# Shaping a minibinder against SdhE

Our target is SdhE from Alphaproteobacteria, an assembly factor that helps attach FAD to succinate dehydrogenase. The site spans several helices, neighboring loops and the C-terminal tail.

Here is the target: MQHSLETRKKRLRYRTNHTGIRETDVLMGGFVAEYGDSLDGEAIGALEDLLEGAHDPEILDWITGRHSIPERFRTSTMERIVKFVRERHSY

And here is our starting minibinder, 91 residues long: DPDDEYQILLFDTDGNYVIVLLERTDNRIQLLVRVLNPDGGRSPDEAEVDPNVEAVLDAFREILERNKLSPSSIERGERVLRENVEELLAQ

Structure prediction before any mutation:
Amino acid sequence: MQHSLETRKKRLRYRTNHTGIRETDVLMGGFVAEYGDSLDGEAIGALEDLLEGAHDPEILDWITGRHSIPERFRTSTMERIVKFVRERHSY
Amino acid sequence: DPDDEYQILLFDTDGNYVIVLLERTDNRIQLLVRVLNPDGGRSPDEAEVDPNVEAVLDAFREILERNKLSPSSIERGERVLRENVEELLAQ
Repeated sequence: MQHSLETRKKRLRYRTNHTGIRETDVLMGGFVAEYGDSLDGEAIGALEDLLEGAHDPEILDWITGRHSIPERFRTSTMERIVKFVRERHSY
Repeated sequence: DPDDEYQILLFDTDGNYVIVLLERTDNRIQLLVRVLNPDGGRSPDEAEVDPNVEAVLDAFREILERNKLSPSSIERGERVLRENVEELLAQ
């Protein structure tokens, strides 16, 4: 259990910094860097599902608030990411 | 804020969504500007400049002018960007 969760967190840190779009790397990687220690299995799963199921340009549109989040990815974790981005970086 | 070598700014102006990423490396600043119009995103415009406020603002203005943003929108972006460049350079 513990090793699986830690392994998944390490993979998420890598994946959120290697999305293929630099802005998405900075924003998603920043979220995981700040909250990574507190991510539970549900949050980790939500992020894994997002990264596997969406294309990088779509993720950037959603996390910046440019487009609404589709229902299949509208998790509490995704709402936390959007809030993190809007509160920290929007002008 | 585990790494203070970045500043990222998001703002909405002239019906466009603008994402600005600043990264300081050694004695240079990398400026990346992505202007997203309603029909979709474009590849970012990039500049590498001397690490000073005026060099960054000159490159930013040139990029936004090429993307046909209004003078008032560019001026607004410049005011926000100046503060973030000053913060990045103070690190």

The binder's first strand lies against target V26 and L27 and pairs with the backbone of target H89 and Y91. Its second and third strands meet target R22, E23, L60 and R66. Both chains have an E23, so watch which is which.

All the structures and binding outcomes we discuss are computed, not measured. Each trial mutates the best design so far, which we call the working design.

## Trial 1: L10I

We begin on strand 1, where binder L10 rests against target T64 and H89 and makes backbone hydrogen bonds with H89 and Y91. The L10I variant is predicted to gain affinity, and we keep it. Isoleucine has the same contacts, so its preference for strand geometry may be what helps.

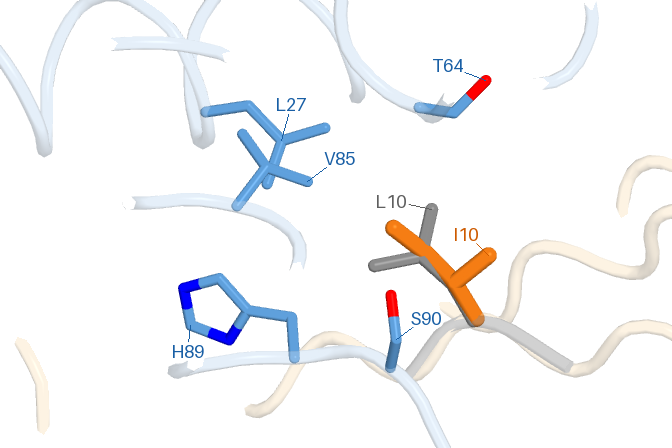
L10I near target T64, H89 and S90, with the old side chain gray, the new one orange and target residues blue. Each close-up shows one of several predicted models, with close polar atoms joined by dashes; the description keeps to bonds found in a majority of the models.

## Trial 2: E23D+N37D

Binder E23, on strand 2, forms a salt bridge with target R22, while N37, on strand 3, has a backbone hydrogen bond to target R66. When we introduce E23D+N37D, predicted binding declines sharply, so we discard the pair. Both interactions survive, although binder L21 loses target V26. That hardly explains so large a drop, and we cannot blame either mutation alone.

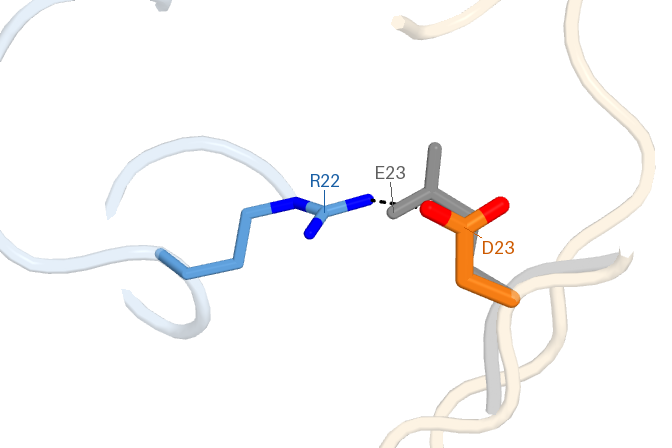
Binder E23D beside target R22.

## Trial 3: I8V+E23K+N37D

Now those same positions change along with binder I8, which nestles against target E23, V26, L27 and H89. Looking at this trio, the computed verdict is strongly unfavorable, and the working design stands. V8 no longer reaches target E23, K23 loses the salt bridge, and binder L21 again leaves target V26. New contacts, including a bridge from binder E46 to target R22, apparently cannot compensate.

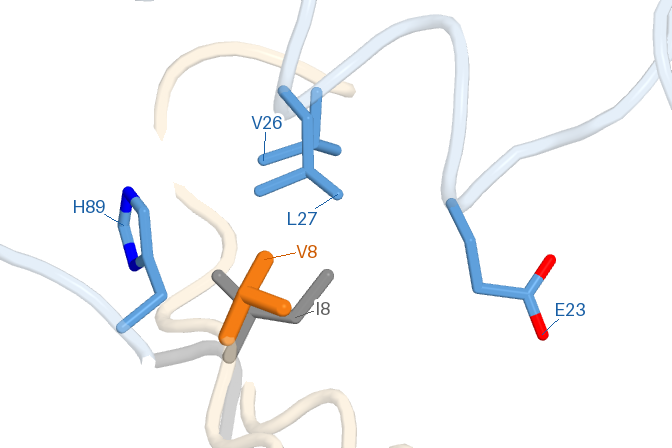
I8V among target E23, V26, L27 and H89.

## Trial 4: A59V

Binder A59, in helix 1, has no lasting contact with the target. We log A59V as on par in predicted affinity and leave it behind. Valine does not engage the target either, which probably explains the tie.

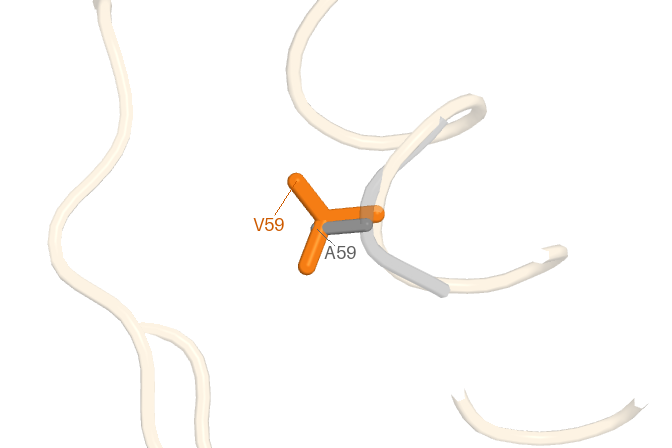
A59V, with no target residue near enough to draw.

## Trial 5: L9F+Y17Q

Binder L9, on strand 1, touches target Y91, and Y17, on strand 2, lies over target T64, G65 and R66. Applied to the working design, L9F+Y17Q favors modelled binding, so both go forward. F9 stays against Y91, while Q17 keeps touching R66 and hydrogen-bonds to T64, including its backbone. Aromatic packing, better polar pairing or both could be responsible.

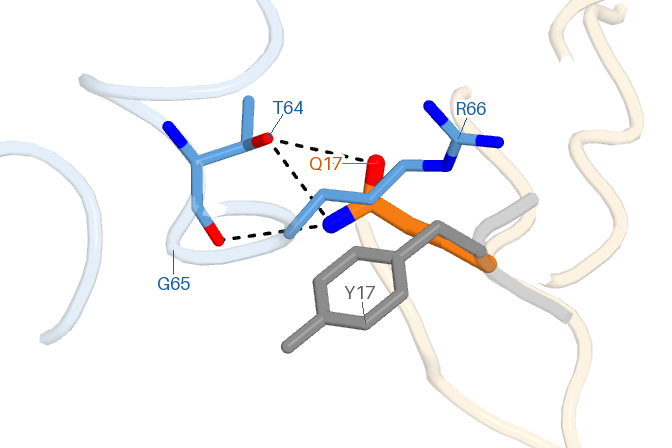
Y17Q beside target T64, G65 and R66.

## Trial 6: I10V+E23D+L32W

Binder I10 touches target T64 and pairs with the tail, binder E23 bridges to target R22, and L32, on strand 3, leans on target R22 and E23. This variant is expected to lose affinity, and we drop it. V10 and D23 preserve their interactions, but W32 finds no stable contact. Tryptophan may fit poorly here, though the two shortened side chains could also contribute.

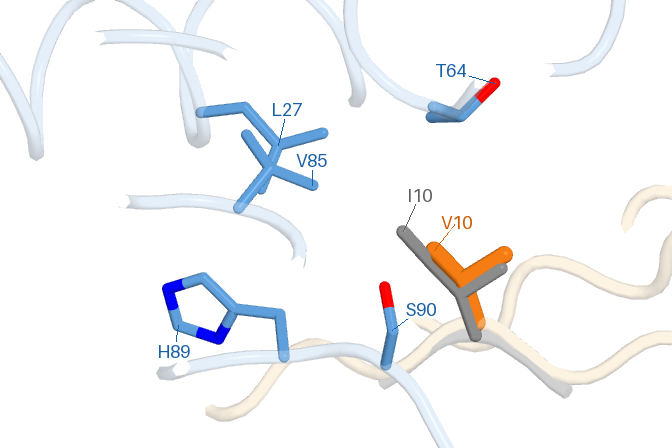
I10V near target L27, T64 and H89.

## Trial 7: I19R

Binder I19, on strand 2, sits against target E23 and L60. When arginine goes in, predicted binding falls steeply, so isoleucine stays. R19 gives up that packing, bridges to target D61 and comes close to the positive target R66. The new salt bridge probably cannot repay the lost packing and the repulsion.

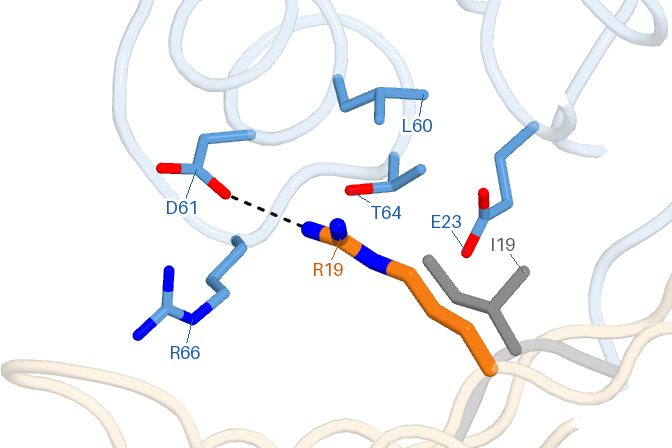
I19R among target E23, L60, D61 and R66.

## Trial 8: L32I+L36N

On strand 3, binder L32 contacts target R22 and E23, and binder L36 contacts target R66. For L32I+L36N, the predicted binding verdict is neutral, and the working design is unchanged. I32 only grazes its partners, N36 still meets R66, and binder R34 picks up target L60. Neither leucine seems essential.

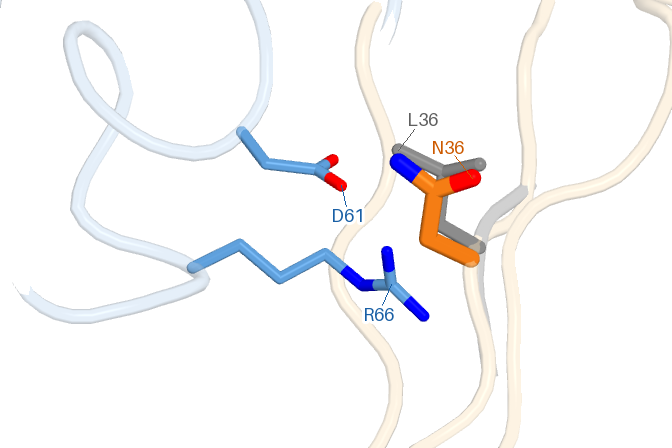
L36N near target D61 and R66.

## Trial 9: I10T+P38Y+V80Y

Binder I10 rests on target T64, loop residue P38 brushes target R66, and V80, in helix 2, touches target Y91. We log a predicted tie and carry nothing forward. T10 keeps its backbone pairing and trades T64 for a hydrogen bond to target S90, while both tyrosines inherit the old contacts. Target Y91 loses binder F11 and R76 but gains hydrogen bonds from binder E83 and N84. These exchanges may simply cancel.

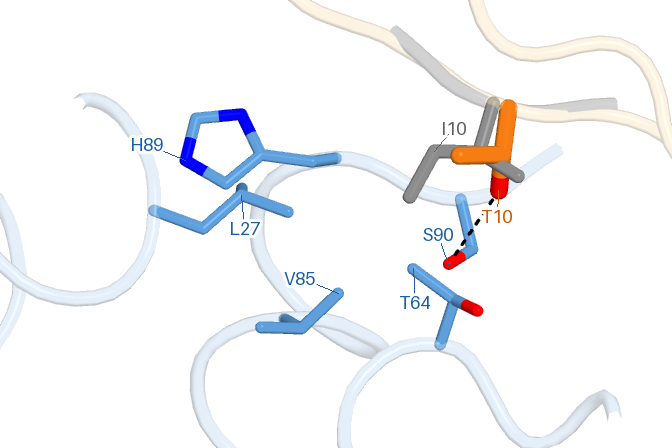
I10T near target T64, H89 and S90.

## Trial 10: A55E

Binder A55 is another helix 1 residue without a steady partner on the target. Applied to the working design, A55E is computed to be binding-neutral, and we pass on it. The glutamate finds no partner either, so its charge presumably matters little.

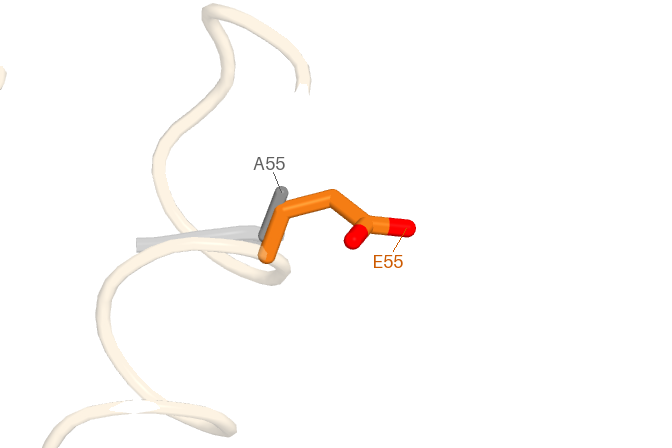
A55E, with no target residue close enough to show.

## Trial 11: L36M

Back on strand 3, binder L36 lies against target R66. The L36M variant is predicted to keep the same affinity, and we do not adopt it. Methionine makes the same contact, plausibly offering arginine a similar nonpolar surface.

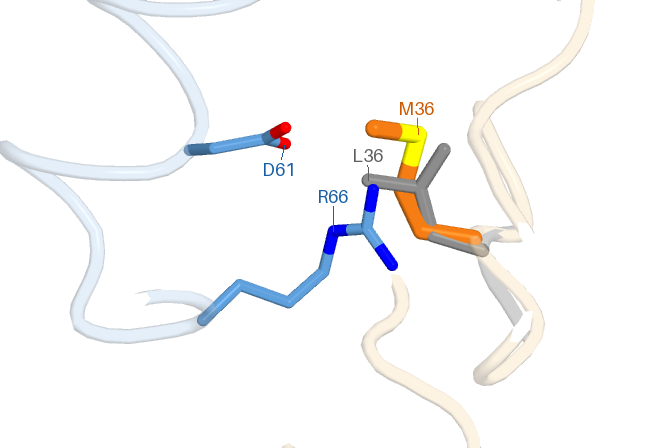
L36M near target D61 and R66.

## Trial 12: L36N+L81V

Here we change binder L36, beside target R66, together with L81, a helix 2 residue with no regular target contact. With both introduced, modelled binding holds steady, and the working design stands. N36 retains R66 and V81 stays unengaged. Binder R34 gains target L60, and target Y91 swaps binder F11 for N84, apparently to little net effect.

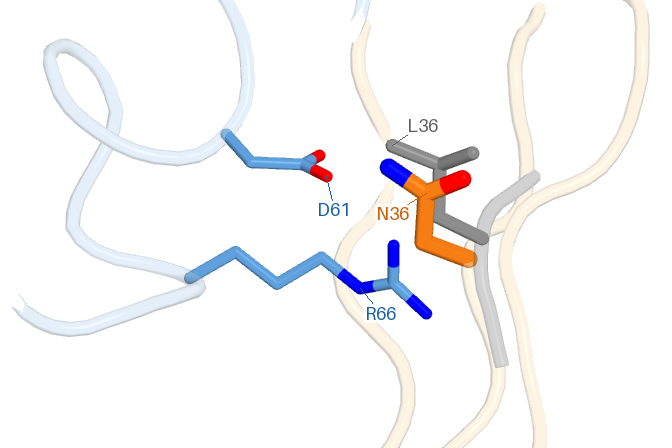
L36N alongside target D61 and R66.

## Trial 13: L32R+L36W

Again we take binder L32, against target R22 and E23, and binder L36, against target R66. Looking at L32R+L36W, the computed verdict is neutral, so we keep neither. R32 forms a salt bridge with target E23, and W36 rests on R66. Any benefit may be offset as binder L21 loses target V26 and binder N37 loses its bond to R66.

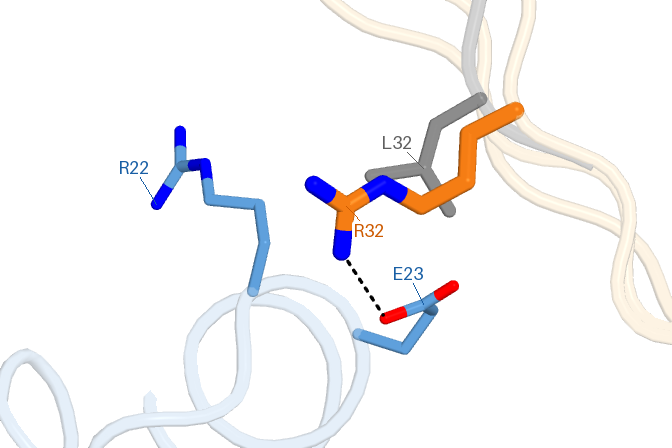
L32R beside target R22 and E23.

## Trial 14: Y6T+L36N+P44R

Binder Y6, on strand 1, touches target V26, L36 touches target R66, and P44, on strand 4, has no settled contact. We log this variant as a predicted tighter binder, and all three mutations go forward. T6 holds V26, N36 just skims target D61 and R66, and R44 has no steady partner. Meanwhile binder R42 gains a salt bridge to target D61. That indirect change may explain the gain. L36N has already appeared in two ties, and we cannot credit any single mutation.

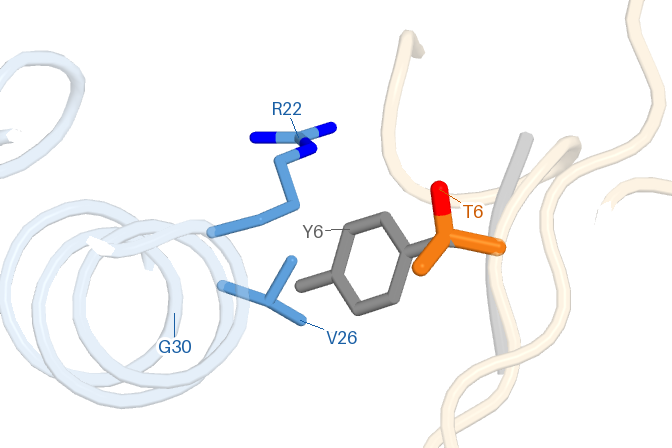
Y6T near target R22, V26 and G30.

## Trial 15: L21A+R76K

Binder L21, on strand 2, now sits against target R22 and E23, and R76, in helix 2, hydrogen-bonds to the backbone of target Y91. Applied together, these mutations disfavor predicted binding, and we set them aside. A21 hardly reaches target E23, and K76 only brushes Y91. Binder E23 also packs less against target R22, though binder I10 regains target H89. Both replacements may be too short.

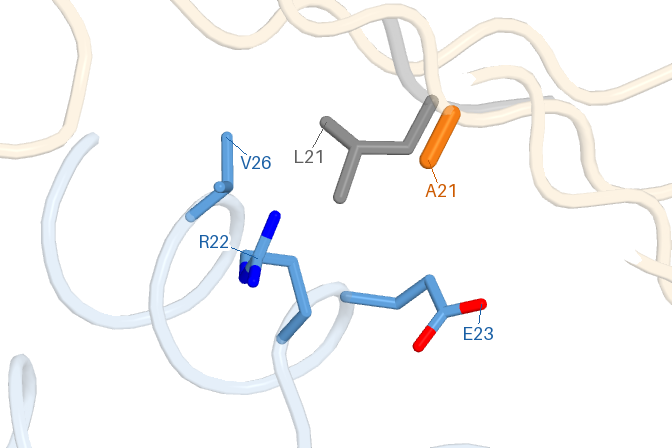
L21A near target R22, E23 and V26.

## Trial 16: N37P

Binder N37 holds target R66 through a backbone hydrogen bond. The N37P variant is expected to match the working design's affinity, and we stay with asparagine. The bond persists, probably because proline still offers a backbone carbonyl. Binder R44 also bridges to target E23, without evident benefit.

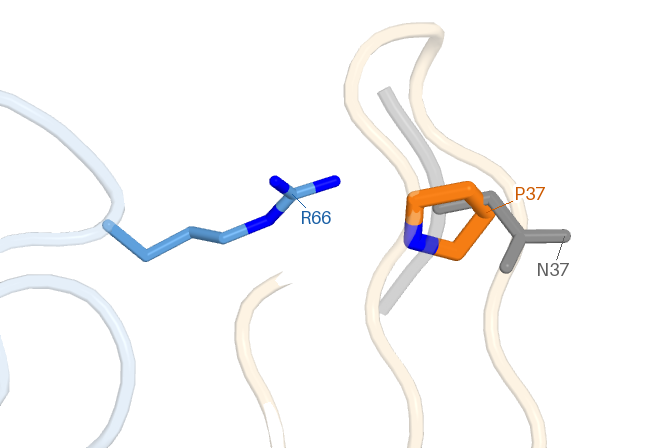
N37P beside target R66.

## Trial 17: R34H

Binder R34, on strand 3, lies along target E23 and L60 and forms a salt bridge with that glutamate. When histidine replaces it, computed binding declines, so we retain arginine. H34 makes only a hydrogen bond to target E23. Shorter and mostly uncharged, it likely cannot do both jobs, even with binder R44 now bridging to the same glutamate.

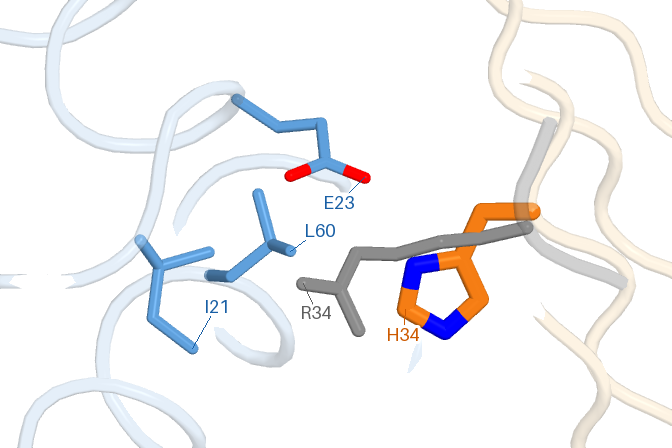
R34H among target I21, E23 and L60.

## What this target wants

Our best design carries Y6T+L9F+L10I+Y17Q+L36N+P44R. It is predicted to bind far better than the start, with a confidently modelled interface.

Here is its sequence: DPDDETQIFIFDTDGNQVIVLLERTDNRIQLLVRVNNPDGGRSRDEAEVDPNVEAVLDAFREILERNKLSPSSIERGERVLRENVEELLAQ

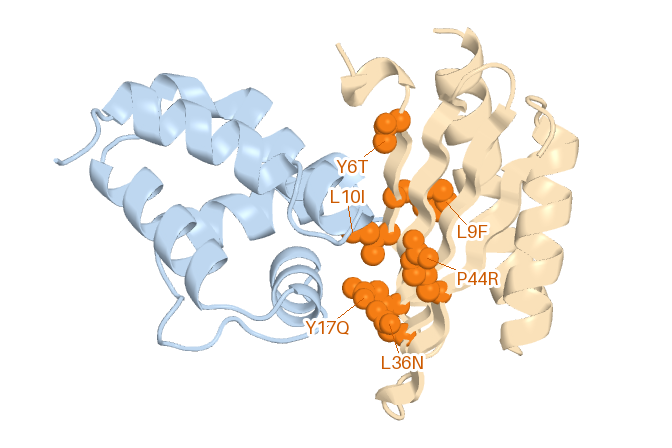
The whole final complex, with the target pale blue, the binder pale orange and side chains that differ from the start as orange spheres.

The predictions favor a first strand that pairs with target H89 and Y91, with isoleucine preferred over leucine at binder position 10 and I8 covering target V26 and L27. They favor surrounding target Y91 with binder F9, F11, R76 and V80, and offering target T64 a polar Q17, although F9 and Q17 are only tested together.

Across the sheet, they favor nonpolar binder I19 and L21, bordered by complementary charges: binder E23 for target R22, binder R34 for target E23, and binder R42 for target D61. Binder position 36 accepts varied side chains, and the helix 1 mutations make little difference.

They argue against arginine at binder position 19 and histidine at 34. Less certainly, since these mutations come in groups, they discourage shortening binder I8, L21 or R76, altering binder E23, and placing tryptophan at 32 or aspartate at 37. In these models, a new salt bridge is no reason to give up existing packing.